# Designing a minibinder for a Clp ATPase C-terminal domain

The target is a Clp ATPase C-terminal domain-containing protein from Parcubacteria group bacterium CG23_combo_of_CG06-09_8_20_14_all_35_6.

Target sequence: MNRIDEIIIFNYLGKSEIKKIVNLELEKVVLRLKAKRINIRFTDKVKDFLAEKGFDPNLGARPLKRVIQQLILDPLALKIVTGEIKTSLPVLIDEDSGKIIFSLSEMKASKLREKVSTSSQ

Starting binder: SPDFDPLAAFLLFFIDLREIVKDGGFSRDSAKIVFRIAKRARDRGEEPDFSFDRIIRRLREEDPDSERLIELLEENSEEMKEKLEELRREQ

Predicted starting complex, target first:
């Protein structure tokens, strides 16, 4: 394997490993909120954003928890306490152009019916 | 309890606060006041009694429509102080 191939593989593995760390941290939050009967989900886009913002060449993964707290959890807390986000439905957390987006997600009846039909075959 | 994760403590504080005050207890301005002070308590490790008194004082000073919220917070002051102590442990 030449040096360029090793660099490409290392960078790919690094991004995958960083995103794995992001997933582990976010899963802790998901579980704590589920105990309060609050369901949240994160898009791949926001996970990629957090991986990018939460890792520093000099500090490694140390900024990740602070970034998740400041960009995701603190704004979410404010929206919940003001009632802007109603937690009776699952909350979808997304990213668009560097901005964190919170929306209520719904599972459509037609999508549920399609899944049942597929599994019966 | 033994496996406290400080990452979610601030969020859980506000989820629990929402349960105490229910719907109609917060204006957006009142929520921002409590948010700023709770964030300071977490970030600076302030004593719960001091942080609670600051919340009450600033709500009275900055949001004159907050009397119902203040009453609910005072009625639940021991629980509020316990939750502020949990935030303090994040440093």
């Amino acid at each position: 394997m030449n040096r360029i191939d090793e660099i490409i593989i290392f960078n790919y593995l690094g991004k995958s490993e960083i995103k794995k760390i992001v997933n582990l941290e976010l899963e802790k939050v998901v579980l704590r909120l589920k105990a309060k009967r609050i369901n949240i989900r994160f898009t791949d886009k926001v996970k990629d954003f957090l991986a990018e913002k939460g890792f520093d060449p000099n500090l490694g993964a140390r900024p990740l928890k602070r970034v998740i707290q400041q960009l995701i959890l603190d704004p979410l807390a404010l929206k919940i306490v003001t009632g802007e986000i109603k937690t009776s439905l699952p909350v979808l957390i997304d990213e668009d152009s560097g901005k964190i987006i919170f929306s209520l997600s719904e599972m459509k009846a037609s999508k549920l019916r399609e899944k049942v039909s597929t599994s019966s075959q | 309890s033994p496996d406290f994760d400080p990452l979610a403590a601030f969020l859980l504080f506000f989820i629990d606060l929402r349960e105490i005050v229910k719907d109609g207890g917060f204006s957006r301005d009142s929520a921002k006041i409590v948010f700023r002070i709770a964030k300071r308590a977490r970030d600076r490790g302030e004593e719960p009694d001091f942080s609670f008194d600051r919340i009450i004082r600033r709500l009275r000073e900055e949001d004159p429509d907050s009397e119902r919220l203040i009453e609910l917070l005072e009625e639940n002051s021991e629980e509020m102080k316990e939750k502020l102590e949990e935030l303090r442990r994040e440093q």

All structures and binding effects described here are computed, not measured.

## 1. Positions 7, 26 and 31

The first step changes the binder's leucine 7 to isoleucine, phenylalanine 26 to tyrosine and alanine 31 to leucine. Leu7, in a loop, rests against target Val29, Lys65, Ile68, Gln69 and Leu73. Phe26, also in a loop, touches target Val81, and Ala31 in helix 2 touches Val81 and Thr82.

The set is expected to make little difference, so the starting design remains the parent, the best design so far. Ile7 keeps only Lys65 and a backbone hydrogen bond to Gln69, Tyr26 loses steady contact, and Leu31 keeps Val81. New packing by binder Leu11 and Lys39 may compensate.

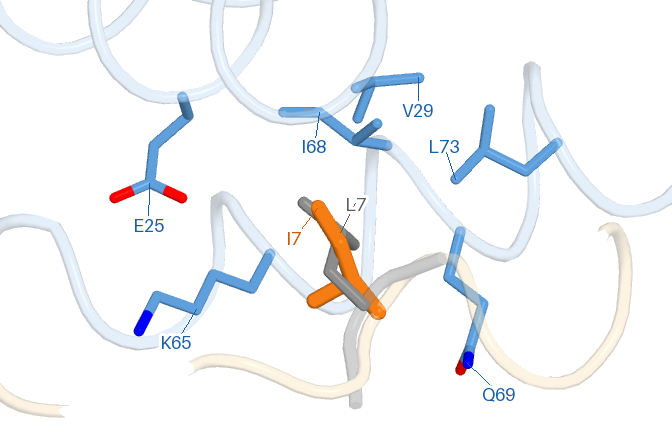
Leucine 7 to isoleucine near target Val29, Lys65, Ile68 and Gln69, with the old side chain gray, the new one orange and target residues blue. Here and below, any dashes link polar atoms that lie close in one sampled model; only those that persist from model to model count as bonds in the text.

## 2. Position 15

Binder isoleucine 15 becomes arginine. From helix 1, Ile15 packs against target Lys36, Ile38 and Ile80.

No real change in binding is expected, and the parent stays. Arg15 keeps Ile38 and Ile80, presumably through its long hydrocarbon stem, and hydrogen-bonds to the backbone of Lys36. Binder Asp16 loses its salt bridge to that lysine, which may cancel any gain.

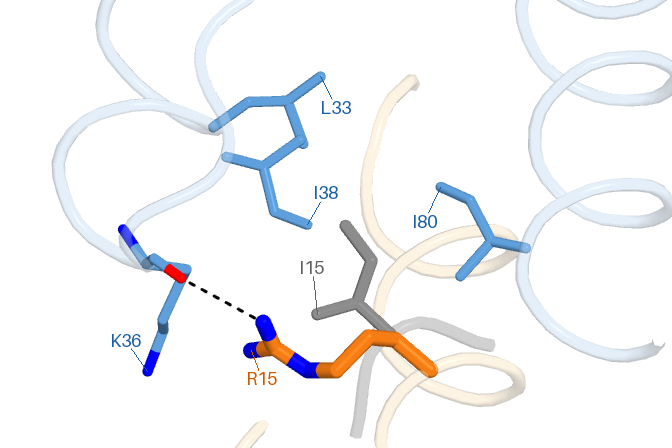
Isoleucine 15 to arginine beside target Lys36, Ile38 and Ile80.

## 3. Position 4

Here phenylalanine 4 goes to methionine, in a binder loop where it has no lasting contact with the target.

This is expected neither to help nor to hurt, and it is not kept. Met4 also stays clear of the target, which likely explains the indifference.

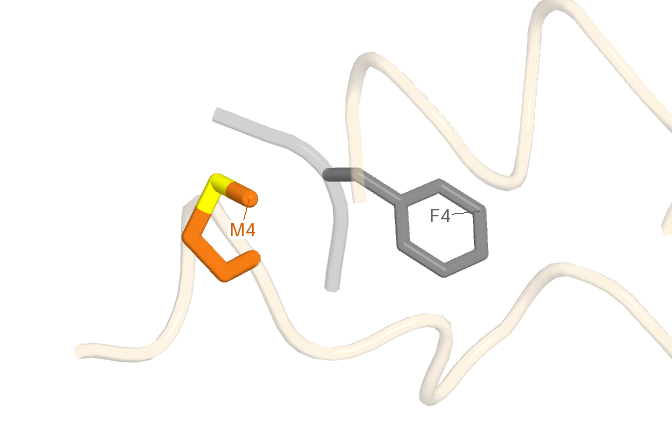
Phenylalanine 4 to methionine, with no target residue near enough to draw.

## 4. Positions 9, 15 and 66

The binder takes alanine 9 to threonine, isoleucine 15 to arginine and serine 66 to asparagine. Ala9 in helix 1 and Ser66 in a loop make no steady target contact, while Ile15 meets target Lys36, Ile38 and Ile80.

Together they are expected to help greatly, and this design becomes the parent. Thr9 hydrogen-bonds to target Arg32, Arg15 repeats its contacts from step 2, and Asn66 stays off the interface. Binder Ala8 now packs against target Leu33. Since Arg15 alone was neutral, the threonine's hydroxyl is a plausible contributor, but no variant isolates it.

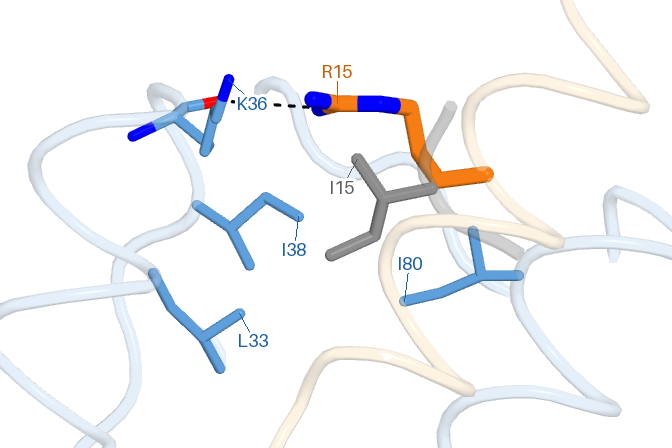
Isoleucine 15 to arginine among target Leu33, Lys36, Ile38 and Ile80.

## 5. Positions 18, 26 and 43

This step changes binder arginine 18 to methionine, phenylalanine 26 to leucine and aspartate 43 to phenylalanine. Arg18 in helix 1 touches target Val81 and Gly83, and Phe26 also meets Val81. Asp43 in helix 2 hydrogen-bonds to target Gln70 and lies near the like-charged Asp74.

The combination is expected to hurt badly and is dropped. The model cannot place the binder reliably. Disturbing two neighbors of Val81 could be responsible, as could the lost bond to Gln70.

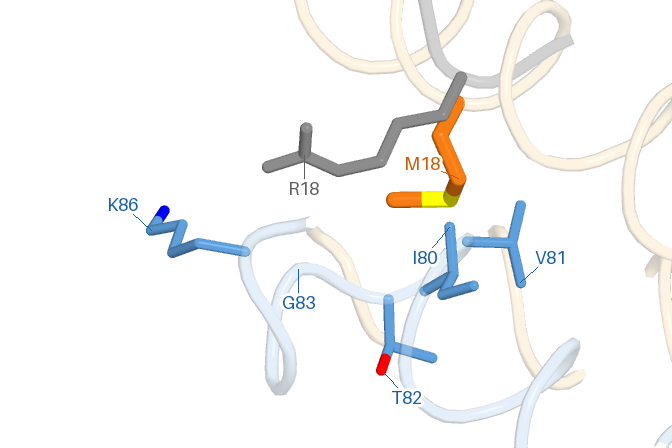
Arginine 18 to methionine near target Ile80, Val81, Thr82 and Gly83.

## 6. Position 68

Binder arginine 68 becomes glutamate, reversing a charge in helix 4 at a site with no steady target contact.

The substitution is expected to help, and it joins the parent. Glu68 does not engage the target either, so the contacts offer no explanation. An effect on the binder's fold or overall charge is possible.

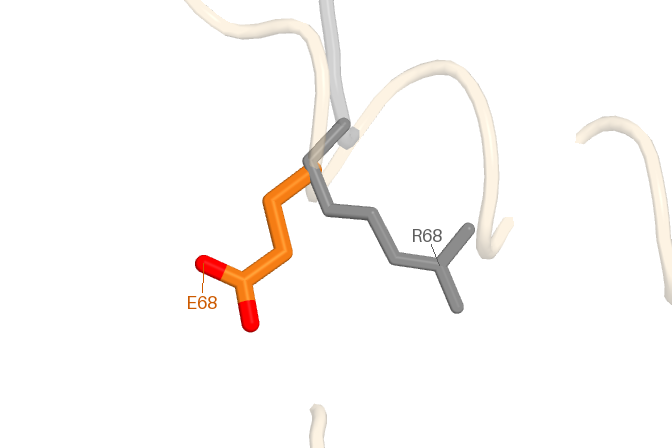
Arginine 68 to glutamate, with no target residue within drawing range.

## 7. Positions 7, 15 and 18

The binder substitutions are leucine 7 to arginine, arginine 15 to asparagine and arginine 18 to glutamine. Leu7 packs against target Val29, Lys65, Ile68 and Gln69. Arg15 lies on target Ile38 and Ile80 and Arg18 on Val81, and they hydrogen-bond to the backbones of Lys36 and Val81, respectively.

These changes are expected to hurt severely, so the parent stands. The binder shifts, and none of the new residues holds a contact. A charge probably suits the leucine's largely nonpolar site poorly, and the shorter amides may lack the arginines' reach.

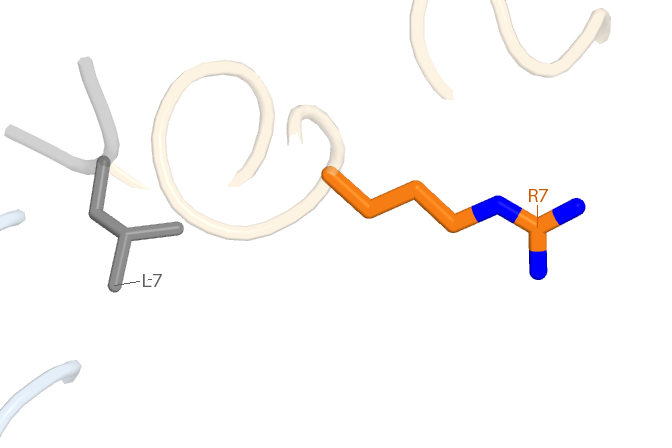
Leucine 7 to arginine, with no target residue close enough to show.

## 8. Position 26

Next, binder phenylalanine 26 goes to histidine. Its ring sits against target Val81.

On its own, this is expected to hurt a great deal, and it is discarded. No dependable binding pose emerges. Tyrosine was tolerated in step 1, in a different background and without steady contact, so a six-membered aromatic ring may matter for supporting the binder's loop as well as for covering Val81.

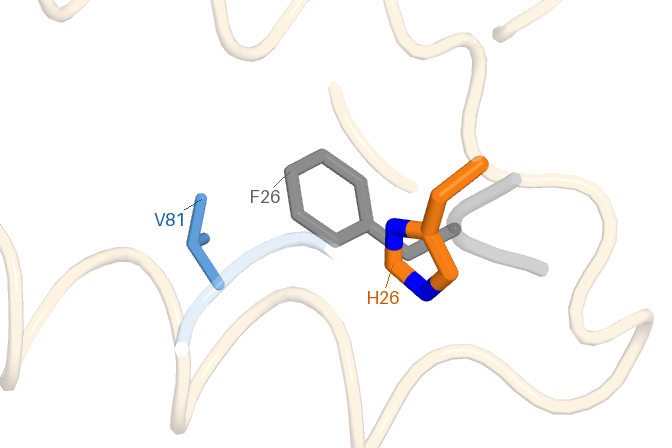
Phenylalanine 26 to histidine next to target Val81.

## 9. Position 11

Binder leucine 11 becomes methionine. Leu11 projects from helix 1 onto target Leu76, Ala77 and Ile80.

Though conservative, the substitution is expected to hurt considerably and is left behind. Met11 keeps all three partners and adds Leu33, but binder Ala8 loses that same leucine and binder Leu7 loses target Ile68. The longer, flexible side chain may unsettle its neighbors, so an added contact need not mean a better fit.

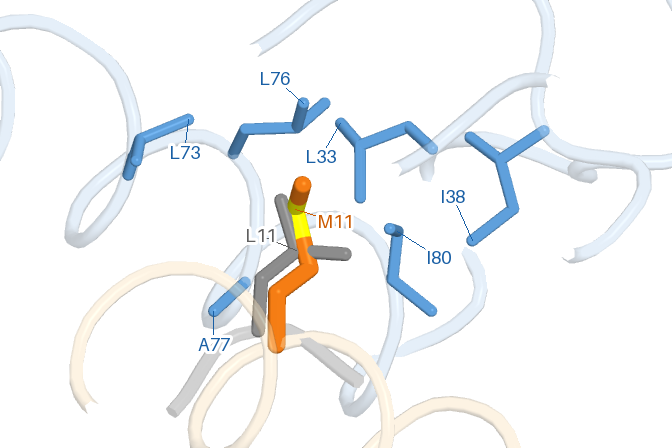
Leucine 11 to methionine amid target Leu33, Leu76, Ala77 and Ile80.

## 10. Positions 7, 31 and 90

This step takes binder leucine 7 to phenylalanine, alanine 31 to proline and glutamate 90 to aspartate. Leu7 occupies the site between target Val29, Lys65, Ile68 and Gln69. Ala31 meets target Val81 and Thr82, and Glu90 in helix 4 forms a salt bridge with target Lys36.

The trio is expected to hurt heavily and is rejected, with no trustworthy pose to inspect. Proline could distort helix 2, the ring could crowd its site, or aspartate could fall short of the lysine.

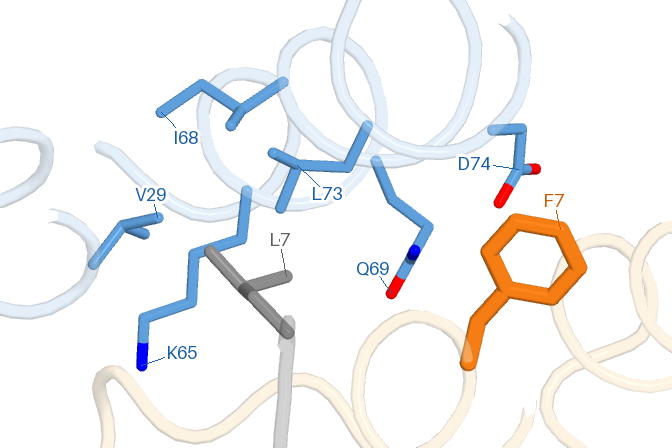
Leucine 7 to phenylalanine near target Val29, Lys65, Ile68 and Gln69.

## 11. Position 35

Binder phenylalanine 35 changes to tyrosine. From helix 2, Phe35 lies across target Asp74, Ala77 and Leu78.

One added hydroxyl is expected to hurt sharply, so phenylalanine stays. Tyr35 retains only Leu78, and binder Leu7, Ala8 and Thr9 lose their contacts with target Ile68, Leu33 and Arg32, respectively. The site may have no room for the polar group, forcing the binder to sit differently.

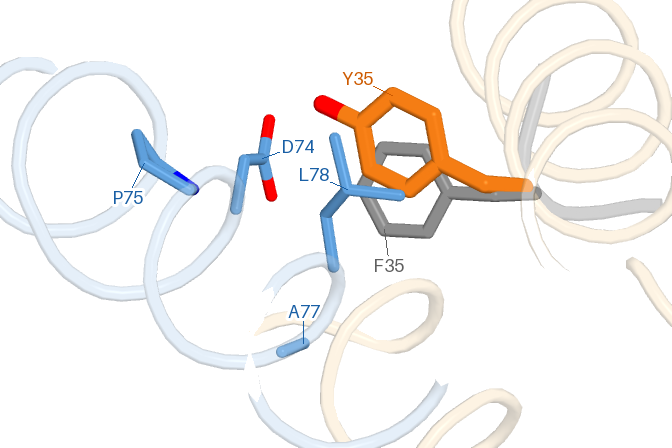
Phenylalanine 35 to tyrosine against target Asp74, Ala77 and Leu78.

## 12. Positions 28, 31 and 42

In binder helix 2, arginine 28 goes to glutamate, alanine 31 to serine and arginine 42 to glutamine. On the target, Arg28 pairs with Glu84 and touches Thr82, Ala31 meets Val81 and Thr82, and Arg42 pairs with Asp74 and touches Gln69.

The group is expected to hurt substantially and is not adopted. The binder's placement becomes uncertain. Removing two salt bridges while putting an acid near target Glu84 is a likely cause, though the individual effects cannot be separated.

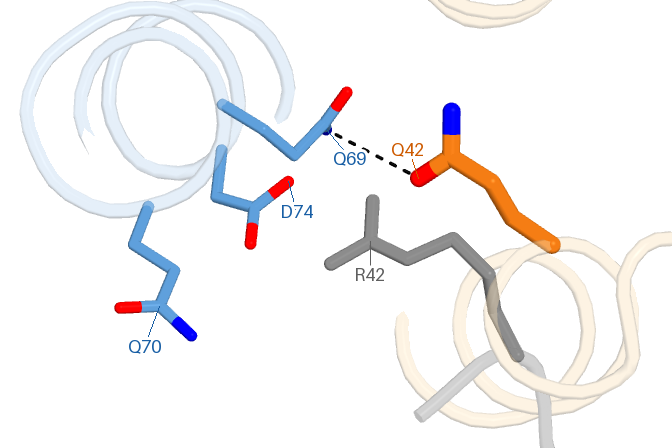
Arginine 42 to glutamine near target Gln69, Gln70 and Asp74.

## 13. Positions 5, 15 and 43

Here the binder has aspartate 5 to glutamine, arginine 15 to glutamine and aspartate 43 to lysine. Asp5, in a loop, is close to the like-charged target Glu25. Arg15 engages target Lys36, Ile38 and Ile80, while Asp43 only grazes target Gln70.

The set is expected to hurt badly, leaving the parent in place. It yields no reliable pose, despite removing a possible repulsion. Glutamine 15 may cover the two isoleucines less well than arginine or isoleucine does, but the other substitutions could share the blame.

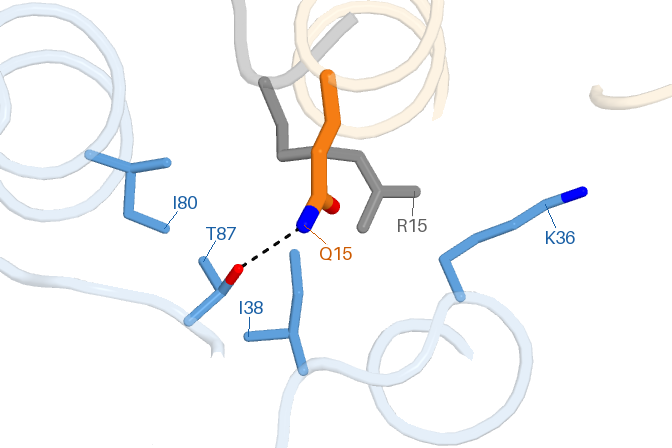
Arginine 15 to glutamine beside target Lys36, Ile38 and Ile80.

## 14. Position 18

Binder arginine 18 becomes lysine. Arg18 packs against target Val81 and hydrogen-bonds to its backbone.

Even with the charge preserved, the substitution is expected to hurt greatly, and it is set aside. The model finds no convincing complex. Arginine's reach and flat, hydrogen-bonding guanidinium group seem to matter, consistent with the losses in steps 5 and 7.

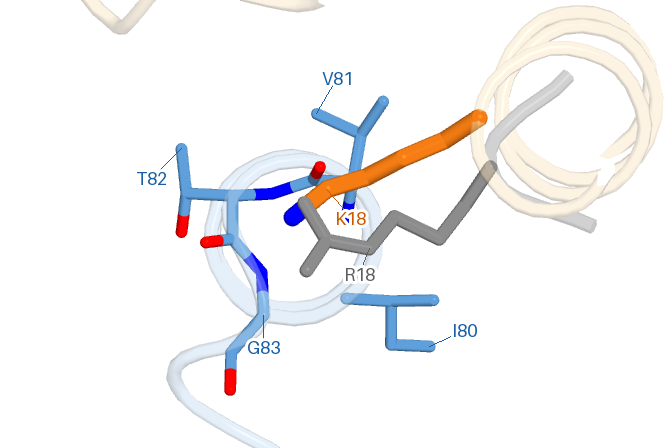
Arginine 18 to lysine near target Ile80, Val81, Thr82 and Gly83.

## 15. Positions 12, 35 and 87

The binder substitutions are leucine 12 to phenylalanine, phenylalanine 35 to tyrosine and leucine 87 to isoleucine. Leu12 in helix 1 contacts target Arg32, Leu33 and Lys36, and Phe35 covers target Asp74, Ala77 and Leu78. Leu87 in helix 4 makes a backbone hydrogen bond with target Arg32.

Together these are expected to hurt severely, and none is kept. The pose is unresolved. Tyr35 was already costly alone, so this step says little about the other two.

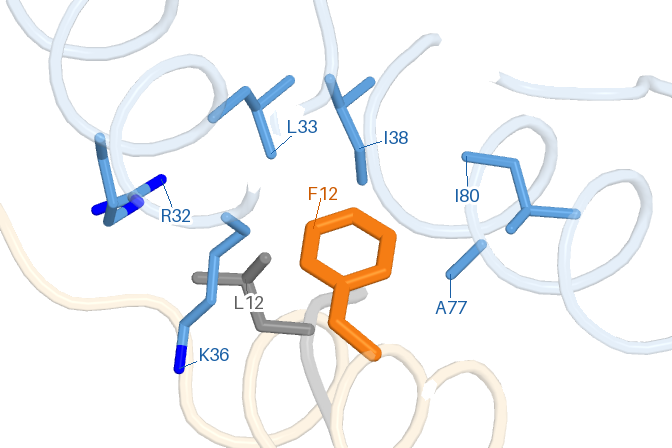
Leucine 12 to phenylalanine near target Arg32, Leu33 and Lys36.

## 16. Positions 7, 18 and 42

This step changes binder leucine 7 to serine, arginine 18 to valine and arginine 42 to histidine. On the target, Leu7 contacts Val29, Lys65, Ile68 and Gln69, Arg18 holds Val81, and Arg42 forms its salt bridge with Asp74.

The combination is expected to hurt a great deal and is abandoned. No clear pose remains, plausibly because shorter side chains weaken three anchoring points at once.

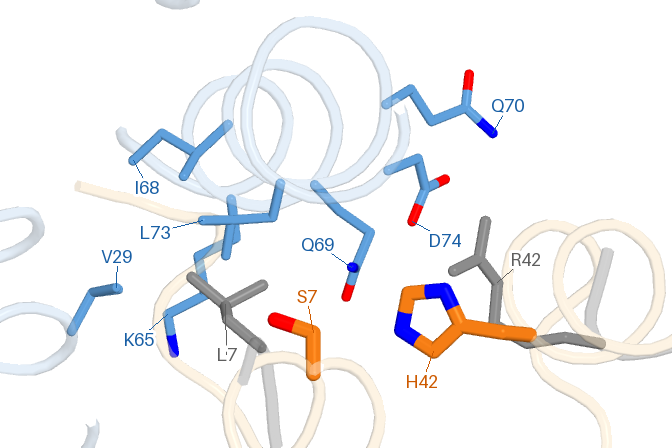
Leucine 7 to serine and arginine 42 to histidine, with target Val29, Lys65, Ile68, Gln69 and Asp74.

## 17. Position 43

Binder aspartate 43, which just brushes target Gln70, becomes glutamate.

The extra methylene is expected to hurt considerably, so aspartate stays. Glu43 brings its negative charge close to target Asp74, suggesting repulsion. Binder Leu12 also loses target Arg32, while Leu11 gains Leu33. Aspartate itself lay near Asp74 in an earlier parent, so charge may be only part of the explanation.

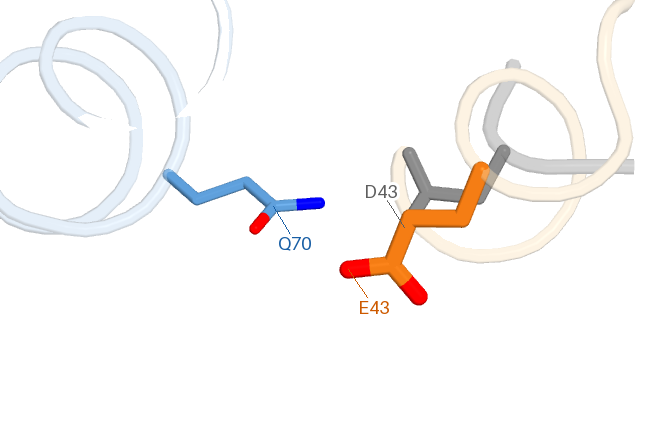
Aspartate 43 to glutamate beside target Gln70.

## 18. Positions 32, 39 and 90

The binder takes lysine 32 to arginine, lysine 39 to glutamate and glutamate 90 to isoleucine. In helix 2, Lys32 skims target Leu78 and Thr82, and Lys39 rests against target Asp74. Glu90 pairs with target Lys36.

These substitutions are expected to hurt heavily and are not carried forward. The model cannot settle on a pose. An acid facing Asp74 and the loss of Lys36's partner are both plausible causes.

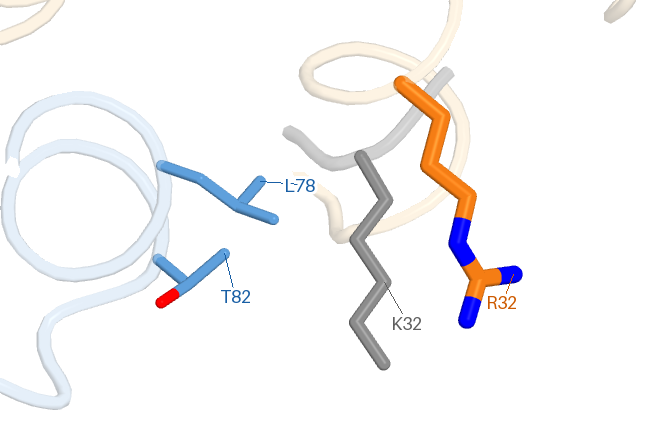
Lysine 32 to arginine near target Leu78 and Thr82.

## What the target wants from a binder

The best design is the parent from step 6, carrying Thr9, Arg15, Asn66 and Glu68. It has a confidently modelled interface and is predicted to bind far better than the starting design.

Final binder: SPDFDPLATFLLFFRDLREIVKDGGFSRDSAKIVFRIAKRARDRGEEPDFSFDRIIRRLREEDPDNEELIELLEENSEEMKEKLEELRREQ

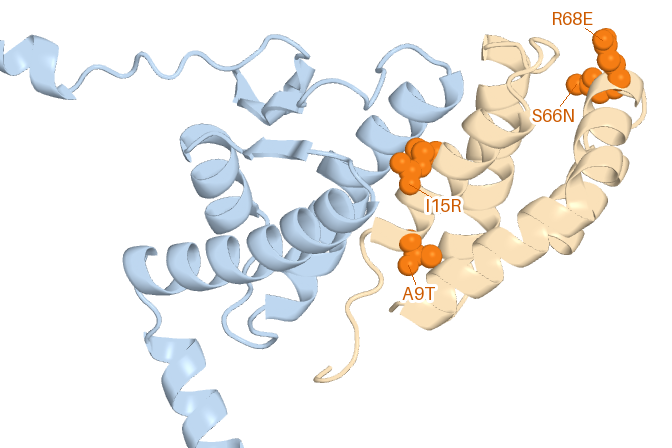
The final complex, with the target pale blue, the binder pale orange and the side chains that differ from the start as orange spheres.

The predictions favor a closely fitted nonpolar core. Binder Leu11 covers target Leu76, Ala77 and Ile80, and binder Phe35 covers Ala77 and Leu78. Binder Leu7 sits by target Val29 and Ile68, Ala8 and Leu12 meet target Leu33, and Phe14, Phe26 and Ala31 gather around target Val81.

Around this core, they favor polar side chains with the right reach. Binder Arg18 bonds to the backbone of target Val81. Position 15 accepts isoleucine or arginine over target Ile38 and Ile80, and binder Thr9 bonds to target Arg32. Binder Arg28, Arg42 and Glu90 pair with target Glu84, Asp74 and Lys36, respectively, although these three were changed only in combinations. Away from the interface, glutamate is preferred to arginine at binder position 68.

The predictions most clearly disfavor methionine at binder position 11, lysine at 18, histidine at 26, tyrosine at 35 and glutamate at 43, each costly on its own. Combinations that remove salt bridges or point acids at the target's acids also fare poorly. Against this surface, the modelled fit depends on side-chain shape and length as well as on charge and hydrophobicity.